Designing an antibody Fv against a cold-shock protein

An arginine sits in a loop of our target, a cold-shock protein from Pandoraea sputorum, and both chains of the starting antibody Fv gather around it. Every structure and outcome here is a computed view of the interface, with no laboratory measurement behind it.

The target: MPRGTVKSFDKVKGFGYITPEGGDSAAQGIYVNASAIAPPSPEPRELTEGQTVFYQIVKDPRGHVQAAYVRVVESV

The starting Fv: VH: EVQLVESGGGLVQPGRSLRLSCTTSGFTFSSSSMSWFRQAPGKGLEWVGFISTKEYGGTAEYAAFVKGRFTISRDDSRSIAYLQMTSLKPEDTAVYYCSRLSPGSPESDYWGQGTLVTVSS VL: DILMTQTPLSLSVTPGQPASISCKSSQSLLREFLPTKLYWYLQKPGQSPQLLIYEVSKRASGVPERFSGSGSGTDFTLKIRRVEAEDVGVYYCMQALEAPITFGQGTKVEIK

A model of the two together, with the target as the first chain:
């Protein structure tokens, strides 16, 4: 399961970007919508910059790549 | 400023070939998937296909009506997408649009002005 | 393929009055942990299509607040609160959940 770090998340608009593990933090990253955040998650569904997440990549017929089934990694 | 300009349309006979070009500027073409749509005169919009970026394989997908007759390609060094059409039929008569559908939010699409392809004896 | 059906196919609207357009998909567009890939476009006379609404209800950049989208699953609606002369054209819904991308038949909106 791909792992990454939340680069940004706009809590008002409900979207943000994930930097893949080993990826360039200067790049835009992978689009993530609040609806992609999987349970268990607090309400409202949102992410915070710097969180570590697991996610899956989904590609749509517009050629748009986005994160799905996003889970925040618990500290261990 | 983002620009997409389709070219290469015109009148062709059935069974012939035609290549459309989509010349782009104002965005990072190599990081963008590119789509082709068409609209027959007086009719609605129809998806033709798209081509992905090299990062995701540089592969194309097509609508079923294409049946292997069309090929979508890209030239990242020139920022041009192509639609190669072969075995053209009268029902392929349409305005052909290229587009870069929005890569993120806030969403904003970019579409060219279209180029008319007329397939007639 | 996911079929998209729009009603009505034509609207004549007095300026300043509301308009409402229905779009129904042949299968649910809801996918767990994905935004719903339902879009609305306007094609003004002689122009290329322009995006109005993305992901059911989000207005694209520069789109006036009089446009709103709603719905879920298979049933979606575009509303224009007060139609203006510049709103004339053909409105299309589009799904981009699965290839092939499919559009509704279009709804022609004109001023009477």
């Amino acid at each position: 399961m791909p792992r990454g770090t939340v680069k940004s998340f706009d809590k008002v608009k409900g979207f943000g970007y994930i930097t893949p593990e080993g990826g360039d933090s200067a790049a835009q990253g992978i689009y993530v919508n609040a609806s992609a955040i999987a349970p268990p998650s607090p309400e409202p569904r949102e992410l915070t910059e710097g969180q570590t997440v697991f996610y899956q990549i989904v590609k749509d017929p517009r050629g748009h790549v986005q994160a799905a089934y996003v889970r925040v990694v618990e500290s261990v | 400023e983002v620009q997409l300009v389709e070219s290469g349309g015109g009148l062709v006979q059935p069974g012939r070939s035609l290549r459309l070009s989509c010349t782009t500027s104002g965005f990072t073409f190599s990081s963008s998937s590119m789509s082709w749509f068409r609209q027959a005169p007086g009719k609605g919009l129809e998806w033709v296909g798209f081509i992905s970026t090299k990062e995701y394989g540089g592969t194309a997908e097509y609508a079923a009506f294409v049946k292997g007759r069309f090929t979508i390609s890209r030239d990242d060094s020139r920022s041009i997408a192509y639609l190669q059409m072969t075995s053209l039929k009268p029902e392929d008569t349409a305005v052909y649009y290229c587009s870069r559908l929005s890569p993120g939010s806030p969403e904003s699409d970019y579409w060219g002005q279209g180029t008319l392809v007329t397939v007639s004896s | 393929d996911i079929l998209m059906t729009q009603t009505p196919l034509s609207l004549s609207v007095t300026p300043g009055q509301p308009a409402s357009i229905s779009c129904k998909s042949s299968q649910s567009l809801l996918r767990e942990f994905l935004p719903t890939k339902l879009y609305w476009y306007l094609q003004k006379p002689g122009q290329s299509p322009q995006l109005l609404i993305y992901e059911v209800s989000k207005r694209a950049s520069g789109v006036p607040e009089r446009f709103s989208g709603s719905g879920s699953g298979t049933d979606f609606t575009l509303k224009i609160r007060r139609v203006e002369a510049e709103d004339v054209g053909v409105y299309y819904c589009m799904q981009a959940l699965e290839a092939p991308i499919t559009f509704g038949q279009g709804t022609k909106v004109e001023i009477k």

Numbering runs sequentially along each chain. Antibody residues carry VH or VL, and all others, including that arginine, R62, belong to the target. Each mutant is compared with the parent, the best design so far.

Do VH S33T and VL A96G strengthen or weaken the predicted complex? They do neither, and the parent stays. In CDR-H1, threonine still rests on G63 but loses serine's hydrogen bond to its backbone. In CDR-L3, glycine gives up alanine's contact with R62. A new contact between VH E107 and F15 may compensate.

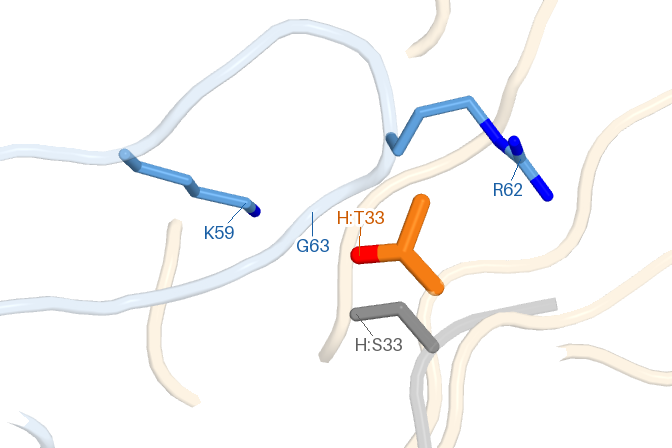
VH S33T near target K59, R62 and G63, with the old side chain gray, the new one orange and target residues blue. In every panel, a dashed line is a polar contact in that particular model; the discussion ignores those that don't recur across predictions.

Do VH L101D, VH S105M and VL Y39D improve predicted binding, or are they a liability? They are a liability and are dropped. In the parent, VH L101 of CDR-H3 lies against R62, VL Y39 of CDR-L1 hydrogen-bonds to it, and VH S105 grazes Y17. Aspartates sound attractive beside arginine, but may be too short or too costly to bury here. The mutant has no reliable structure to check.

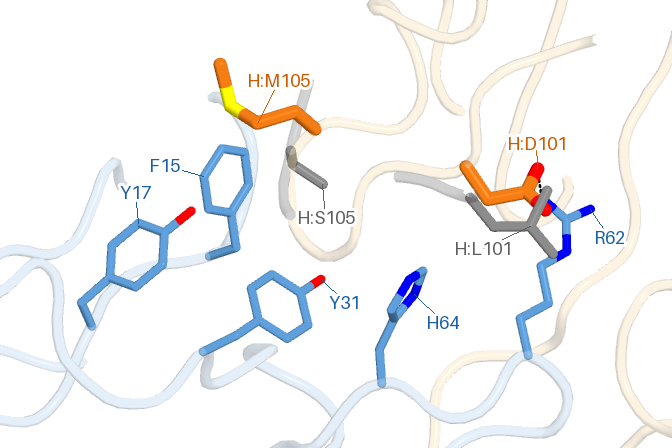
VH L101D and VH S105M, with target Y17, R62 and H64.

Is predicted binding preserved, improved or reduced after VH S102D and VL F33L? Probably reduced, so the parent stands. Neither residue at VH 102 keeps a stable contact. VL F33, in CDR-L1, covers A36, A38, P39 and Y69, and the smaller leucine misses A36, which may be the cost.

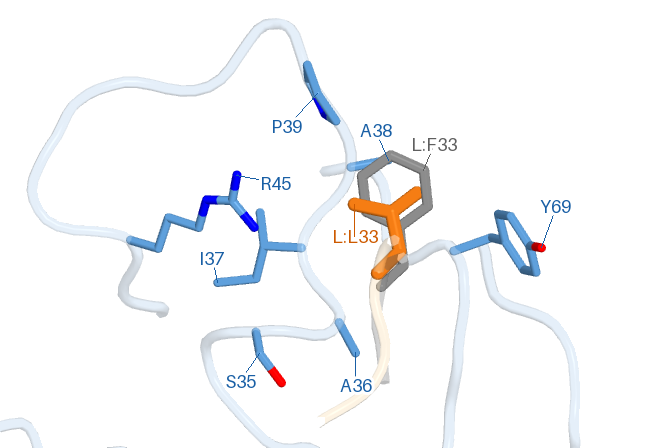
VL F33L beside target A36, A38, P39 and Y69.

Before we order VH L101H with VL F33L, is the pair expected to hurt binding? Yes, predicted binding suffers, and we pass. Histidine puts a polar ring where leucine meets R62, while the aromatic cover over P39 goes. The mutant cannot be placed with confidence, and either edit could be responsible.

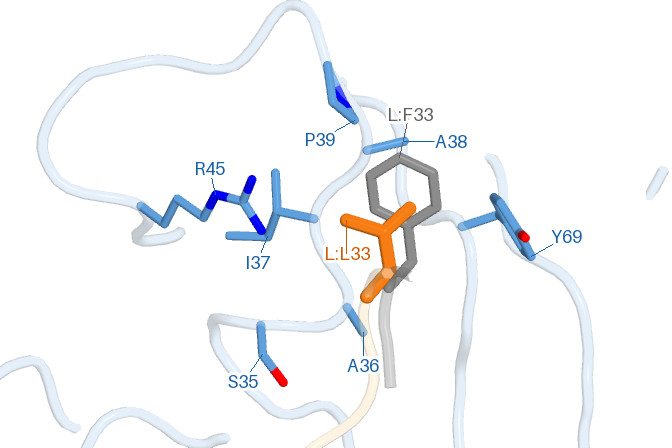
VL F33L facing target residues S35 to P39 and Y69.

Do VL L34G and VL P35T strengthen or weaken the modelled complex? They weaken it greatly and are discarded. These CDR-L1 residues touch V58 and N33, respectively, in the parent, and no dependable pose survives their replacement. Adding glycine while removing proline plausibly loosens the loop.

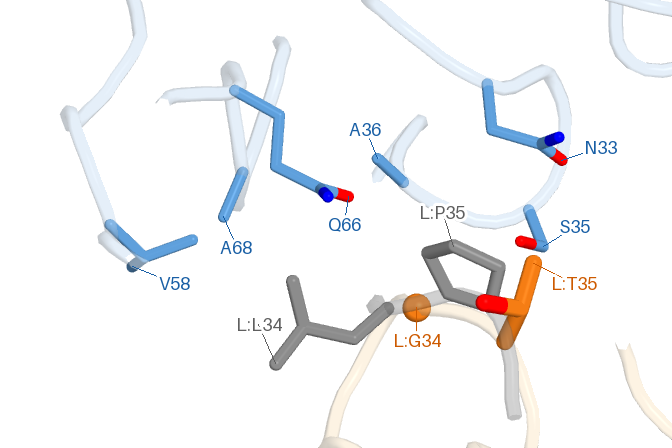
VL L34G and VL P35T, with target N33, V58 and Q66.

Are VH P103V and VL F33K a predicted improvement or a liability? A severe liability, so neither is kept. The parent's VH P103 backbone hydrogen-bonds to H64, and valine could reshape that loop. Lysine brings charge to the largely nonpolar patch around P39. With no trustworthy pose, both explanations remain inferences.

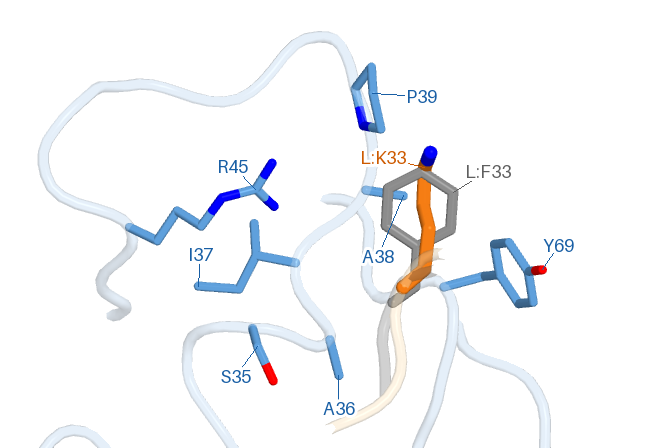
VL F33K near target A38, P39, R45 and Y69.

Following VL M94D and VL A96V, is modelled binding preserved, improved or reduced? Preserved, and the parent remains. Methionine only brushes R62 and aspartate makes no lasting contact, while valine leans on R62 as alanine does. This part of CDR-L3 seems tolerant.

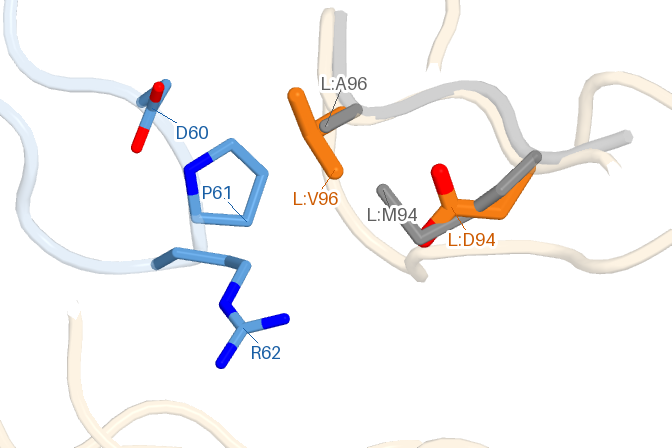
VL A96V and VL M94D beside target D60, P61 and R62.

Would VH S35D, VH S102P and VL F33L hurt predicted binding? Yes, and they are left behind. VH S35 scarcely reaches R62 and VH S102 has no regular partner, but a buried charge or a kinked loop could still matter. VL F33L again removes the ring. The pose is too uncertain to separate these effects.

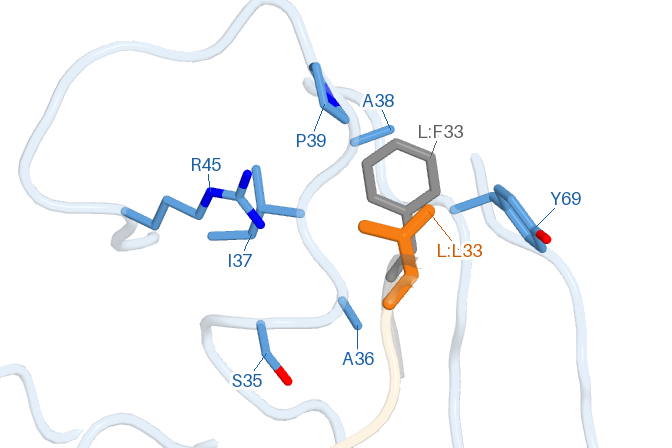
VL F33L with target A36, I37, P39 and Y69.

Do VH G104A and VL P35Q strengthen or weaken the predicted complex? They strengthen it, and this mutant becomes the parent. Where glycine skims Y17, Y31 and H64, VH A104 makes a backbone hydrogen bond to Y17, perhaps because alanine steadies CDR-H3. VL Q35 keeps the N33 contact, and its amide hydrogen-bonds to Q66. VL K58 also gains a bond to the K13 backbone. The credit belongs to the pair.

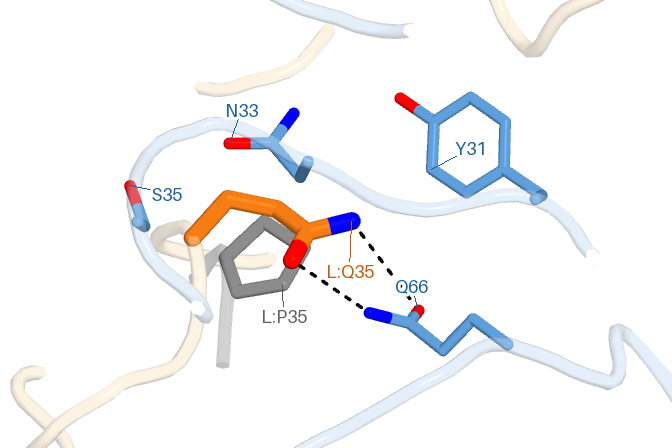
VL P35Q among target Y31, N33, S35 and Q66.

Do VH P106Y and VL F33Y improve computed binding, or are they a liability? They are a liability and go no further. VL Y33 covers the same patch as phenylalanine. VH Y106 keeps the Y31 contact and adds hydrogen bonds with H64 and R62, but the bond from VH A104 to Y17 and the salt bridge from VH E107 to K13 vanish. Fitting the larger ring may displace its CDR-H3 neighbors.

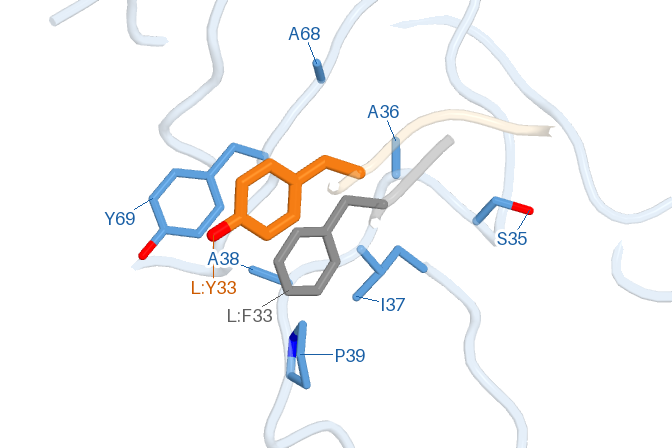
VL F33Y against target A36, A38, P39 and Y69.

Is predicted binding preserved, improved or reduced by VH D109N and VL L97I? Sharply reduced, so we keep the parent. VH D109 forms a salt bridge with R62 that neutral asparagine cannot, whereas VL L97 hardly meets P61. The lost charge is the likelier cause, though the edits are not separated and no convincing pose emerges.

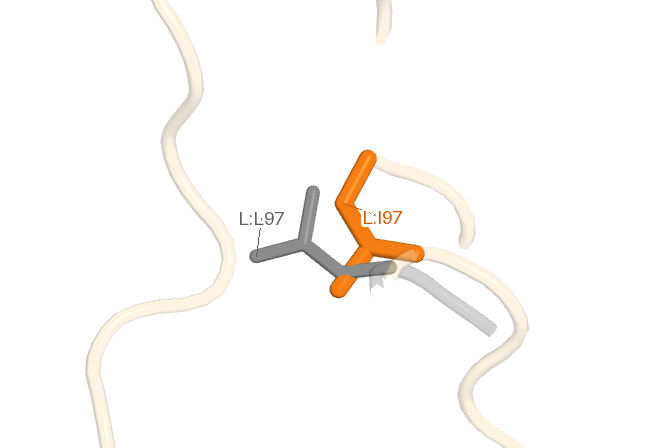
VL L97I, with no target residue close enough to draw.

Before ordering VL L34I and VL E98Q, should we expect them to hurt binding? No, they are predicted to be essentially neutral, and the parent stays. Both positions are peripheral before and after, with VL 34 grazing target S35 and Q66, and VL 98 grazing P61. Added packing of VL F33 on I37 and VL K37 on D60 brings no clear benefit.

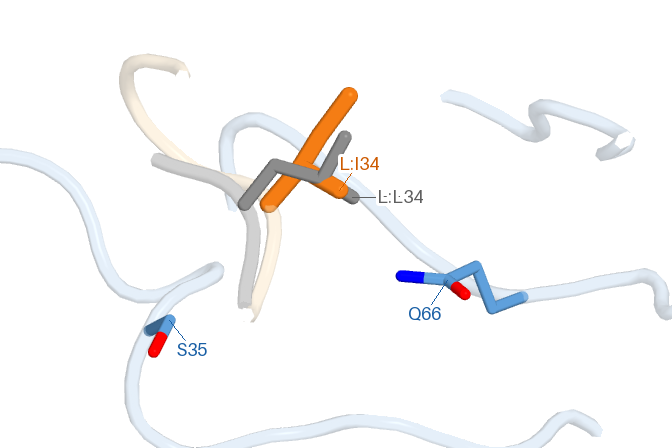
VL L34I near target S35 and Q66.

Do VH E107Q and VL Q35H strengthen or weaken the computed complex? They weaken it badly and are set aside. Glutamine removes the charge that pairs VH E107 with K13, and histidine's rigid ring may not fit where VL Q35 meets N33 and Q66. The mutant finds no reliable placement, so the cause stays open.

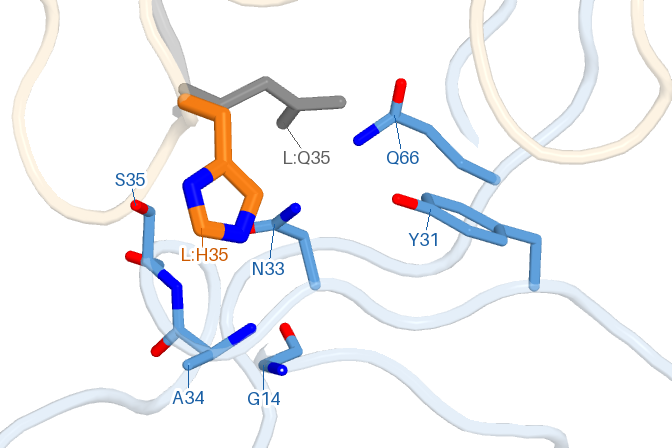
VL Q35H laid onto the parent's pose, with target N33, S35 and Q66.

Do VH A104S and VL Q35T improve predicted binding, or prove a liability? They prove a liability and are not retained. Serine keeps the backbone bond to Y17 and adds contact with Q28, while threonine still engages N33 and Q66, so local contacts do not explain the result. Losses elsewhere may: VL E55 and VL K58 lose their hydrogen bonds to N33 and K13, and VH F50 leaves G63.

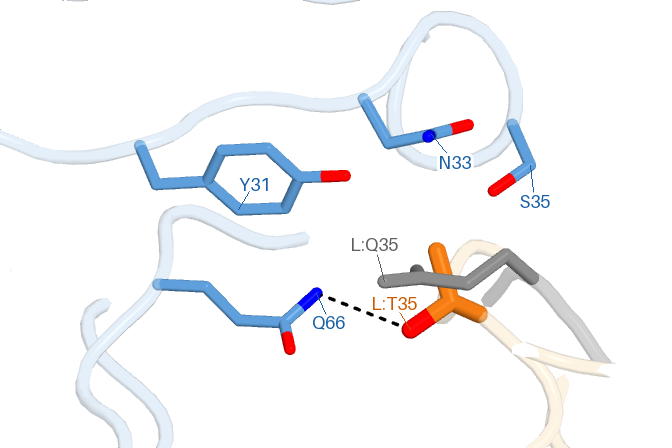
VL Q35T with target Y31, N33, S35 and Q66.

Is modelled binding preserved, improved or reduced following VH P103D and VH D109E? Improved, and both pass into the new parent. VH D103 trades proline's backbone bond, by now to Y17, for a salt bridge with R62 and contact with H64. VH E109 lets go of R62, so the arginine changes partners. VH L101 swaps packing on H64 for a backbone hydrogen bond, while VH A104's bond to Y17 and VH E107's bridge to K13 disappear. The rearranged loop may suit R62 and H64 better.

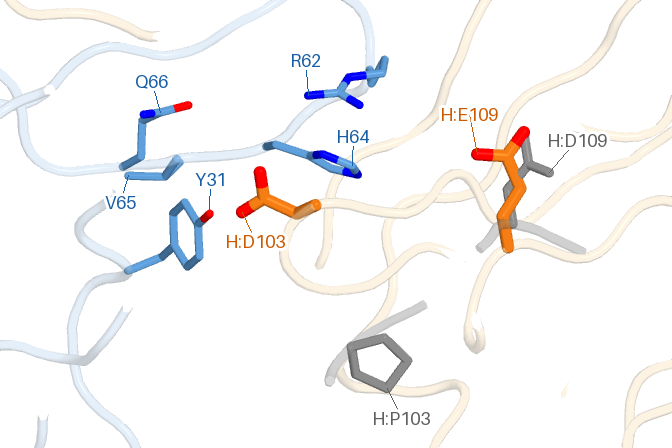
VH P103D and VH D109E near target R62 and H64, with the old binder laid onto the new pose.

Would VH L101Y, VH D103L and VL Q35L hurt predicted binding? No, they help, and all are carried forward. VH Y101 keeps the backbone bond to H64 and spreads its ring across R62 and H64. VH L103 exchanges the salt bridge for packing against Y31, H64 and Q66, while R62 pairs with VH E109 and hydrogen-bonds to framework residue VL Y41. VL L35 leaves N33 and Q66 for target S35. VL K37 loses its links to D60 and Q66, but its positive charge also stops crowding R62. Broader packing and a better-housed arginine plausibly explain the joint gain.

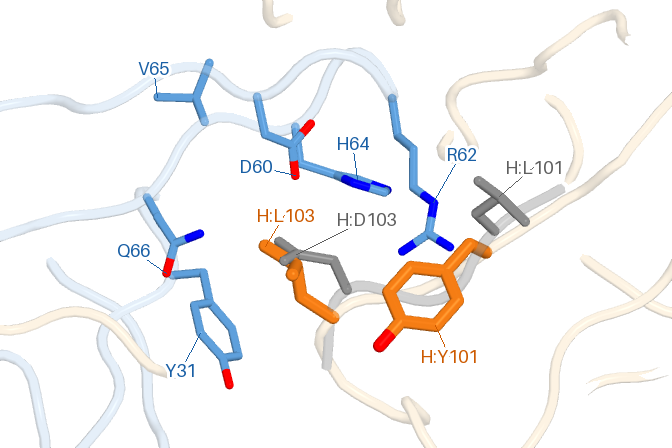
VH D103L and VH L101Y, with target Y31, R62, H64 and Q66.

This mutant is the best design overall, predicted to bind far better than the start, with moderate confidence in its interface. Its net edits are VH L101Y, VH P103L, VH G104A, VH D109E and VL P35L.

The final Fv: VH: EVQLVESGGGLVQPGRSLRLSCTTSGFTFSSSSMSWFRQAPGKGLEWVGFISTKEYGGTAEYAAFVKGRFTISRDDSRSIAYLQMTSLKPEDTAVYYCSRYSLASPESEYWGQGTLVTVSS VL: DILMTQTPLSLSVTPGQPASISCKSSQSLLREFLLTKLYWYLQKPGQSPQLLIYEVSKRASGVPERFSGSGSGTDFTLKIRRVEAEDVGVYYCMQALEAPITFGQGTKVEIK

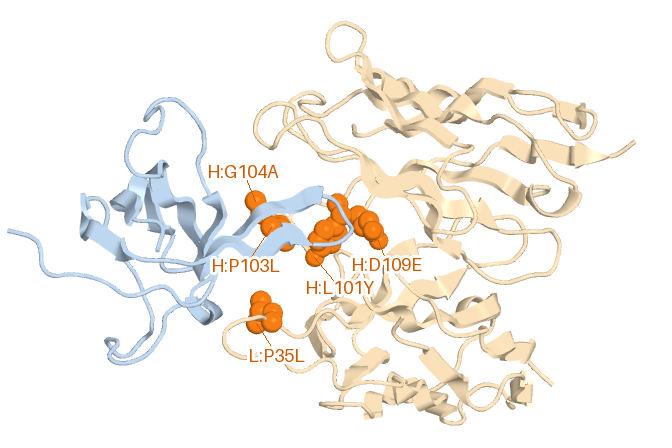
The final complex, with the target pale blue, the binder pale orange and side chains that differ from the start as orange spheres.

So what does this target want? The predictions favor surrounding R62 with an acidic partner, here VH E109, and tyrosines that pack or hydrogen-bond, at VH 101, VL 39 and VL 41. VH F50 and VH S33 hold the same target loop around G63. They also favor nonpolar side chains at VH 103 against Y31 and H64, and at VH 104 against F15, with phenylalanine at VL 33 over the patch from A36 to P39. At VL 35, both glutamine and leucine appear in improved mutants, so a hydrogen bond there seems optional.

The predictions disfavor mutants that replace VL F33, put aspartate or histidine at VH 101, neutralize VH 107 or VH 109, or pair glycine at VL 34 with threonine at VL 35. Since every mutant combines edits, each of these preferences for a single position is an inference.